The target was Aste57867_21078, a protein from Aphanomyces, or possibly one domain of it. Its site was mostly helical, a stretch of aromatic and aliphatic side chains with arginines and lysines toward one end.

Target sequence: MLSPEQSILGGVFSAMGLATLFFPGLVHEYGFEKAFVGAEPASPAMLIMIQCFGSQAALCGLTILSTKWTRRSYRNFALAMVPYLVFDVYALAKGMCTPFGAIGDGIGNVIFVSCCYVGYYRRDKDDGKPLLKH

Starting minibinder, 91 residues long: HDEDDDEDEVEEVLEIIEELEEESDELFIILFYGYWIAIFIAMDPAPGGDPESQFLIMMVSQYVMRVILMLMLLRDEEAEEREEELEELAR

Co-folded model of the target and the binder:
């Protein structure tokens, strides 16, 4: 049975990815500023890029749900998510993403880091594994 | 037969493996953050920057970063399985 933290992390990742994959027009319309992507309807190339991004996120979520996570896994993923949080702030500040898009992605990334934090400390207590640190 | 020597040898090997894994994790994280710095530099609106290039860089870089994250997760799982096998042999 997967831990609650891993299930939430992978489930939210997959759900966001699948939503982006199946509804790329909505992501284009509401997630990006018109000054950044243009007021015109999304080109087929733009939609494909958004769908590829969504499918990759869904695949990442499925990978999370399909792998055995340890304390290392939670730590490493949390560290890897920090640049994503910075990117959300950057994209909003530069007028690339709408507040809706930046907040939506940012809330997801905060959930991911929080799940990793809880999983890191709960996993250490539950495993009782004598890991030697340097 | 001397079980204490065998246990000590396996324990030493496990400690070396753990150190190597931690050093590998540290290197991976440093390279991951370094790649992010390169992305931010490429996204910076310097003279000649345009929105189409920034959108392309944004989407492609997120692709690459997600693939890298998935590879890290698979590597961490493989390393854990190896450690469990060695611990089993030590018991």

All structures, and whether each change helped or hurt binding, were computed and never checked by experiment. Each variant was made from and compared with the parent sequence, meaning the best design up to that point. Mutations always refer to the binder.

The variant with I29->Y in helix 1 and Y63->F and L73->M in helix 2 was predicted to bind more weakly. Neither it nor the starting design could be placed reliably on the target, so contacts offered no explanation.

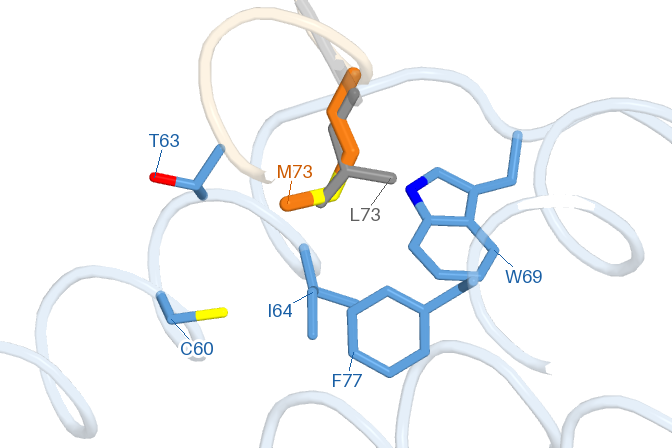
L73->M near target C60, T63, I64, W69 and F77, with the old side chain in gray, the new one in orange and target residues in blue. These views use one predicted model apiece and draw its polar contacts as dashes; only those that persist from model to model count as bonds in the text.

With F32->L in helix 1 and V67->I and E77->R in helix 2, predicted affinity fell. The binding mode was again too uncertain to interpret, and the starting design remained the parent sequence.

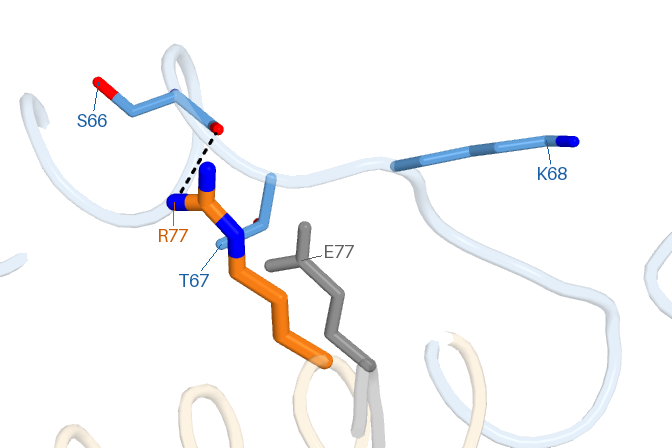
E77->R beside target S66, T67 and K68.

Combining M43->L in helix 1 with R66->N and E87->R in helix 2 was predicted to stabilize the complex greatly. The binder now took up a well-defined position. Its L43 lay against target F87 and Y90, while N66 rested on target F13 and hydrogen-bonded to Y84. Binder R87 only grazed target P130. A small neutral amide plausibly suited these aromatic surroundings better than a long, charged arginine, although no mutation was tested alone. All three were carried forward.

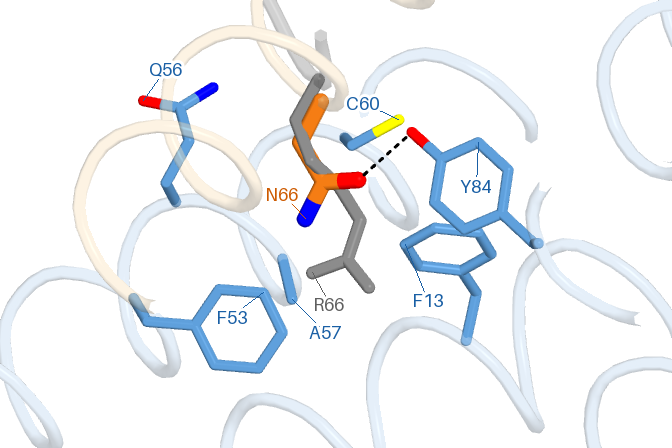
R66->N among target F13, F53, Q56, C60 and Y84.

Making L43->I in helix 1, M59->Y in helix 2 and R91->Q at the C terminus caused predicted affinity to fall sharply. I43 kept target F87 but exchanged Y90 for M96. Where M59 had fitted against target M49, I50 and F53, tyrosine met only F53, and neighboring binder M58 lost target F36 and M96. Position 91 made no lasting contact in either form. A rigid ring at 59 or a beta-branched residue at 43 may have fitted these hydrophobic surfaces poorly.

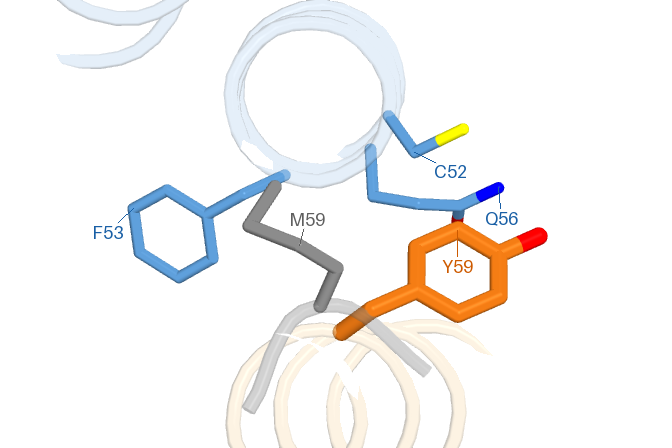
M59->Y near target C52, F53 and Q56, with the old binder overlaid on the new pose.

The pair F40->I in helix 1 and M65->H in helix 2 was predicted to destabilize the complex. F40 had covered target V86, F87 and Y90, with a backbone hydrogen bond to Y90, whereas isoleucine retained only the packing against Y90. H65 lacked the backbone hydrogen bond from M65 to target Y84 and merely brushed A80, M81 and Y84. Either losing the broad ring or placing a polar side chain by a hydrophobic patch could have been responsible.

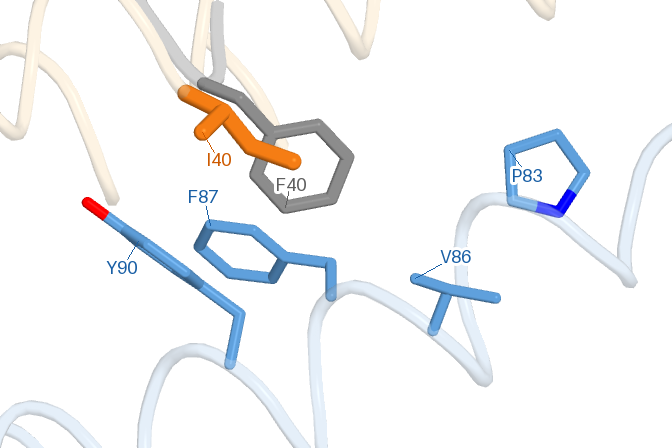
F40->I facing target P83, V86, F87 and Y90.

A variant carrying M70->Q, D76->H and E77->D, all in helix 2, was predicted to bind more tightly. Q70 preserved methionine's packing against target L59, C60 and T63 and added a hydrogen bond to T63. H76 gave up a salt bridge to target R72 but leaned on R72 and S73, still hydrogen-bonding to N76. D77 stopped packing against target K68 yet kept the bond to its backbone and the contact with T67. Adding a polar bond while preserving packing at 70 may have contributed, and the whole set entered the parent sequence.

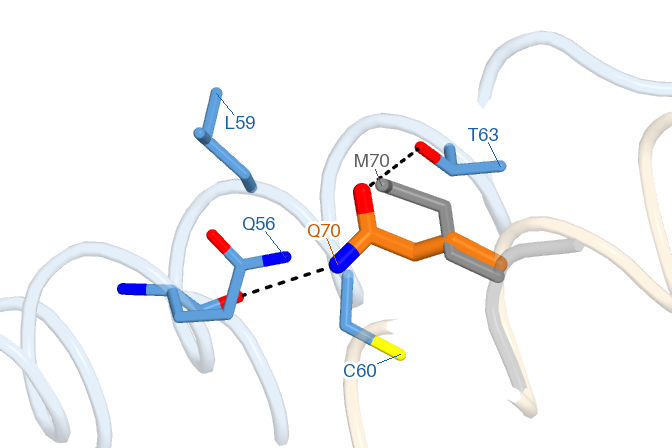
M70->Q with target Q56, L59, C60 and T63.

When E22->L in helix 1 accompanied L74->I and E80->K in helix 2, predicted affinity fell. The salt bridge from E22 to target R75 disappeared, leaving leucine in faint contact with R72. Positions 74 and 80 still met target T63 and T70, respectively. Removing two acids and adding a lysine probably made the binder a poorer match for this basic region.

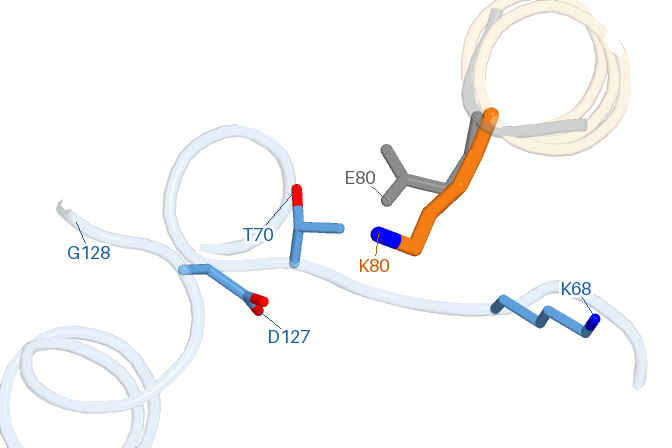
E80->K near target K68, T70, D127 and G128.

Together, D25->Q in helix 1 and Q62->I in helix 2 were predicted to destabilize the complex. Neutral Q25 kept the hydrogen bond to target N76 but lost aspartate's salt bridges to R72 and R75. Position 62 added target F87 to its contact with F53, while binder N66 lost target F13. The missing charge may have outweighed the added packing at 62.

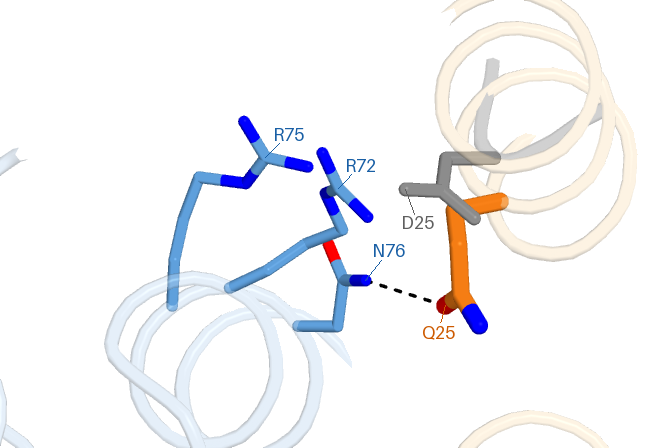
D25->Q beside target R72, R75 and N76.

A binder with F40->M in helix 1 and L69->M and M72->A in helix 2 was predicted to bind more weakly. M40 held target F87 and Y90 but lost V86. M69 kept leucine's partners, target C60, F77, M81 and Y84, and also reached F13. A72 no longer contacted target N76 and F77 as methionine had. Reduced coverage at 40 and 72 was a likely cost.

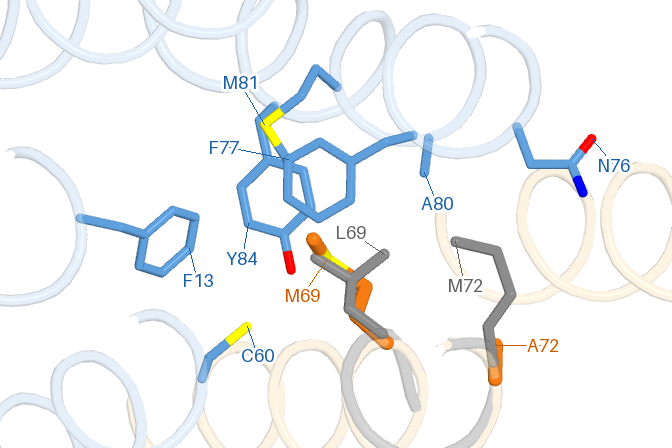
L69->M and M72->A among target F13, C60, N76, F77, M81 and Y84.

With D25->E in helix 1 and P47->I in the connecting loop, predicted affinity rose. E25 retained the salt bridge to target R72 and the hydrogen bond to N76, though not the bridge to R75. Position 47 had no persistent target contact before or after. Elsewhere, binder I29 gained target N76 and binder H76 bonded to target T70, while binder E21 and D44 lost salt bridges. These mixed changes did not clearly explain the gain. Both mutations were carried forward.

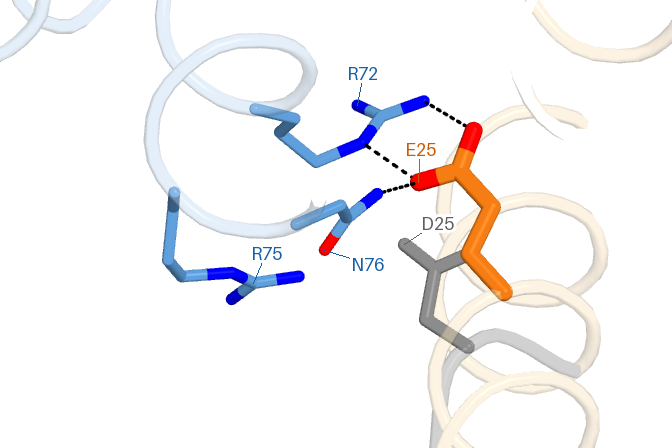
D25->E beside target R72, R75 and N76.

Introducing E22->D in helix 1 with A90->I and R91->N at the C-terminal end left predicted affinity about the same. D22 kept the salt bridge to target R75 and added one to R72. Positions 90 and 91 only skimmed target L132 in either version, suggesting that they contributed little. The parent sequence was retained.

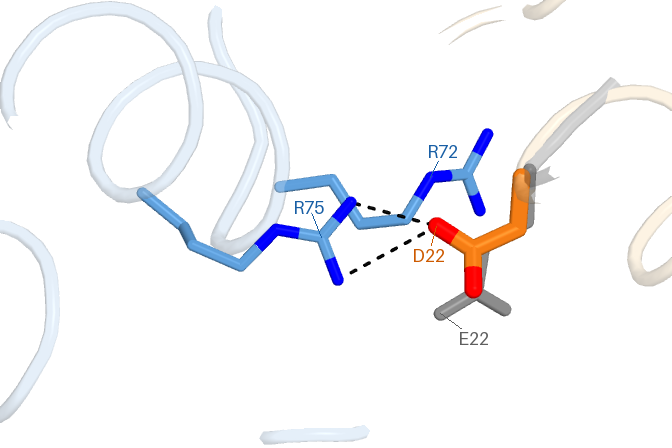
E22->D with target R72 and R75.

Pairing E22->D with E81->D in helix 2 made no appreciable difference to predicted affinity. D22 again bridged to target R72 as well as R75, and position 81, previously without a steady partner, formed a salt bridge to target K68. Extra ion pairs may have been worth little where water competed for them, and neither mutation was kept.

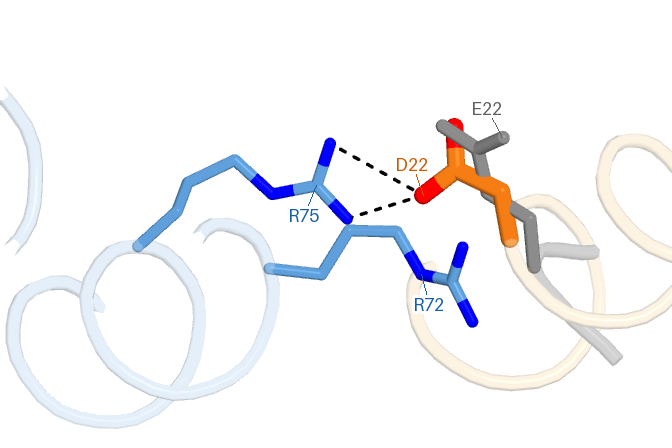
E22->D facing target R72 and R75.

The variant combining E22->D and I29->L in helix 1 with L56->A in helix 2 was predicted to bind about as tightly as the parent sequence. D22 behaved as before, and L29 extended the contact with target N76 to L79 and A80. A56 still touched target M49, while binder M59 gained target F32. The additional contacts brought no evident net benefit, and the variant was set aside.

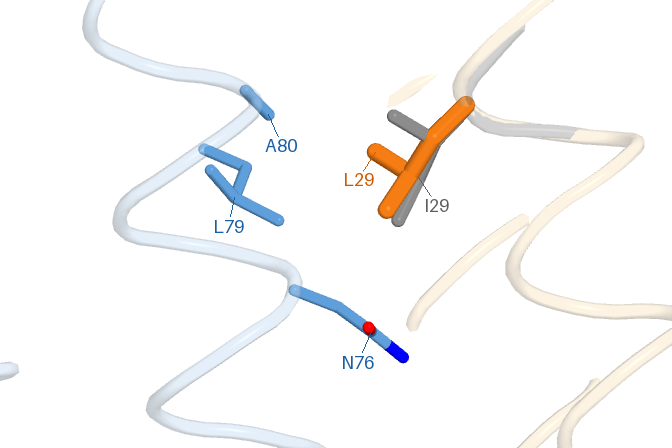
I29->L near target N76, L79 and A80.

F40->I in helix 1, with M65->H and L69->I in helix 2, was predicted to destabilize the complex. I40 again lost target V86 and F87, although H65 sat more closely against target Y84 than methionine had. I69 kept target C60 and F77 but traded M81 and Y84 for A80. Every variant replacing F40 had lost target V86 and fared worse, which suggested that the ring mattered, though it was never changed alone.

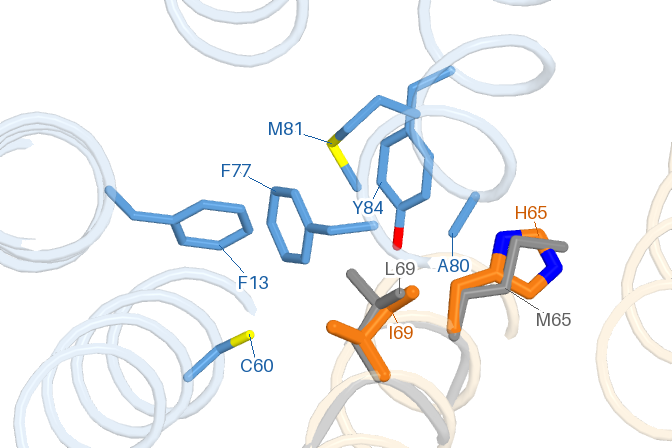
L69->I and M65->H among target C60, F77, A80, M81 and Y84.

After E21->R in helix 1 and M59->Q and E80->K in helix 2, predicted affinity fell steeply, and the binder could no longer be positioned with confidence. In the parent sequence, E21 had lightly touched target R72, M59 had nestled against target M49, I50 and F53, and E80 had formed salt bridges to target R72 and K129. Charge repulsion and a polar amide in a hydrophobic patch were plausible causes, inferred from the old contacts only.

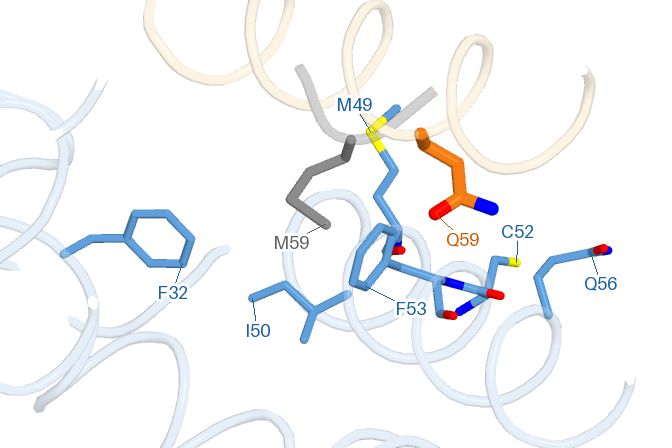
M59->Q near target F32, M49, I50 and F53.

The helix 2 mutations D77->L, E84->D and R87->I gave a variant predicted to bind far more weakly. L77 stayed against target T67 but lost the hydrogen bond to the K68 backbone, which a leucine side chain cannot make. The shorter D84 lost the salt bridge to target K68. I87 grazed target P130 and L132 and removed a positive charge near K129, but any relief was apparently outweighed by the loosened hold on the target's K68 loop.

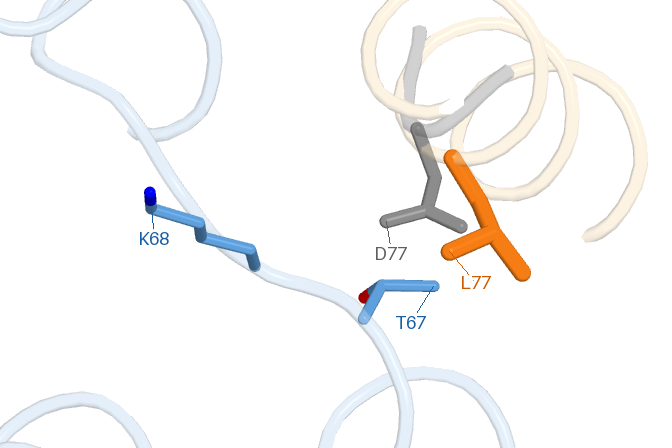
D77->L beside target T67 and K68.

With E7->V in helix 1 and L56->A in helix 2, predicted affinity was essentially unchanged. V7 settled against target L132 and K133, where glutamate had only brushed L132 and H134. A56 again kept target M49, and binder M59 again gained target F32, suggesting that position 56 did not need a large side chain. Neither mutation was adopted.

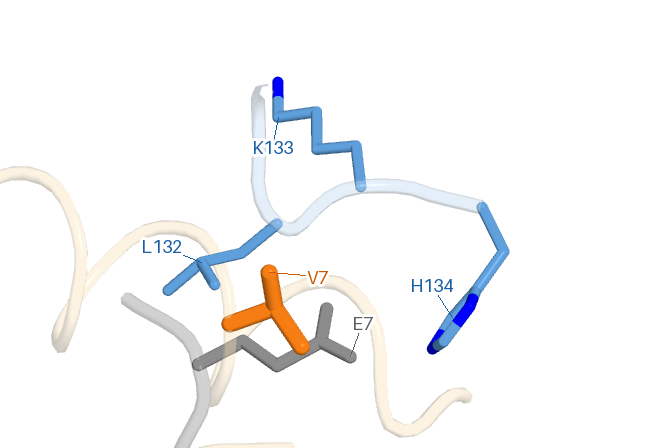
E7->V near target L132, K133 and H134.

The best design overall carried D25->E, M43->L, P47->I, R66->N, M70->Q, D76->H, E77->D and E87->R. It had a confidently modelled interface and was predicted to bind far more tightly than the starting design.

Final sequence: HDEDDDEDEVEEVLEIIEELEEESEELFIILFYGYWIAIFIALDPAIGGDPESQFLIMMVSQYVMNVILQLMLLRHDEAEEREEELRELAR

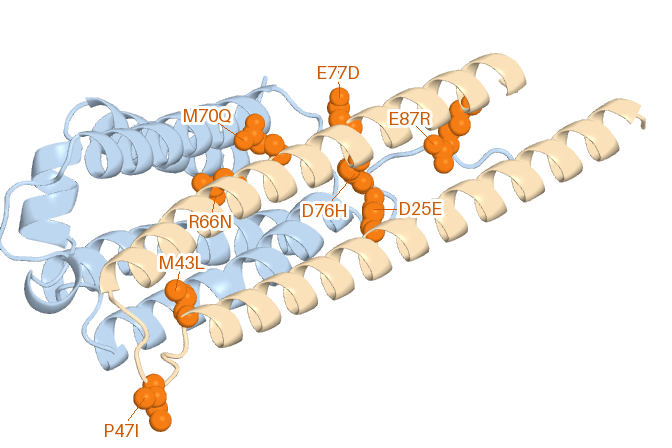
The final complex, with the target in pale blue, the binder in pale orange and side chains that differ from the start as orange spheres.

Against this target, the predictions favored a long hydrophobic face spread over two helices. On helix 1, binder F32, Y33, W36, F40 and L43 covered the target helix from L79 to Y90. On helix 2, binder F55, M58 and M59 filled the region around target F36, I50 and F53, while binder L69, M72 and L73 surrounded target F77. Neutral amides were favored within this face where they had hydrogen-bond partners, as binder N66 did in target Y84 and binder Q70 in target T63.

At the basic end, the predictions favored acids at binder positions 22, 25, 80 and 84, opposite target K68, R72, R75 and K129, along with hydrogen-bonding side chains such as binder H76 and D77. Further salt bridges brought no clear gain, and binder positions 7, 56, 90 and 91 tolerated the changes tried. The changes to avoid, all inferred from mutations made in groups, were neutralizing or reversing those acids, shortening E84, making 77 hydrophobic, trimming F40 or M72, putting isoleucine at 43 or 69, and replacing M59 with a polar or bulky aromatic residue.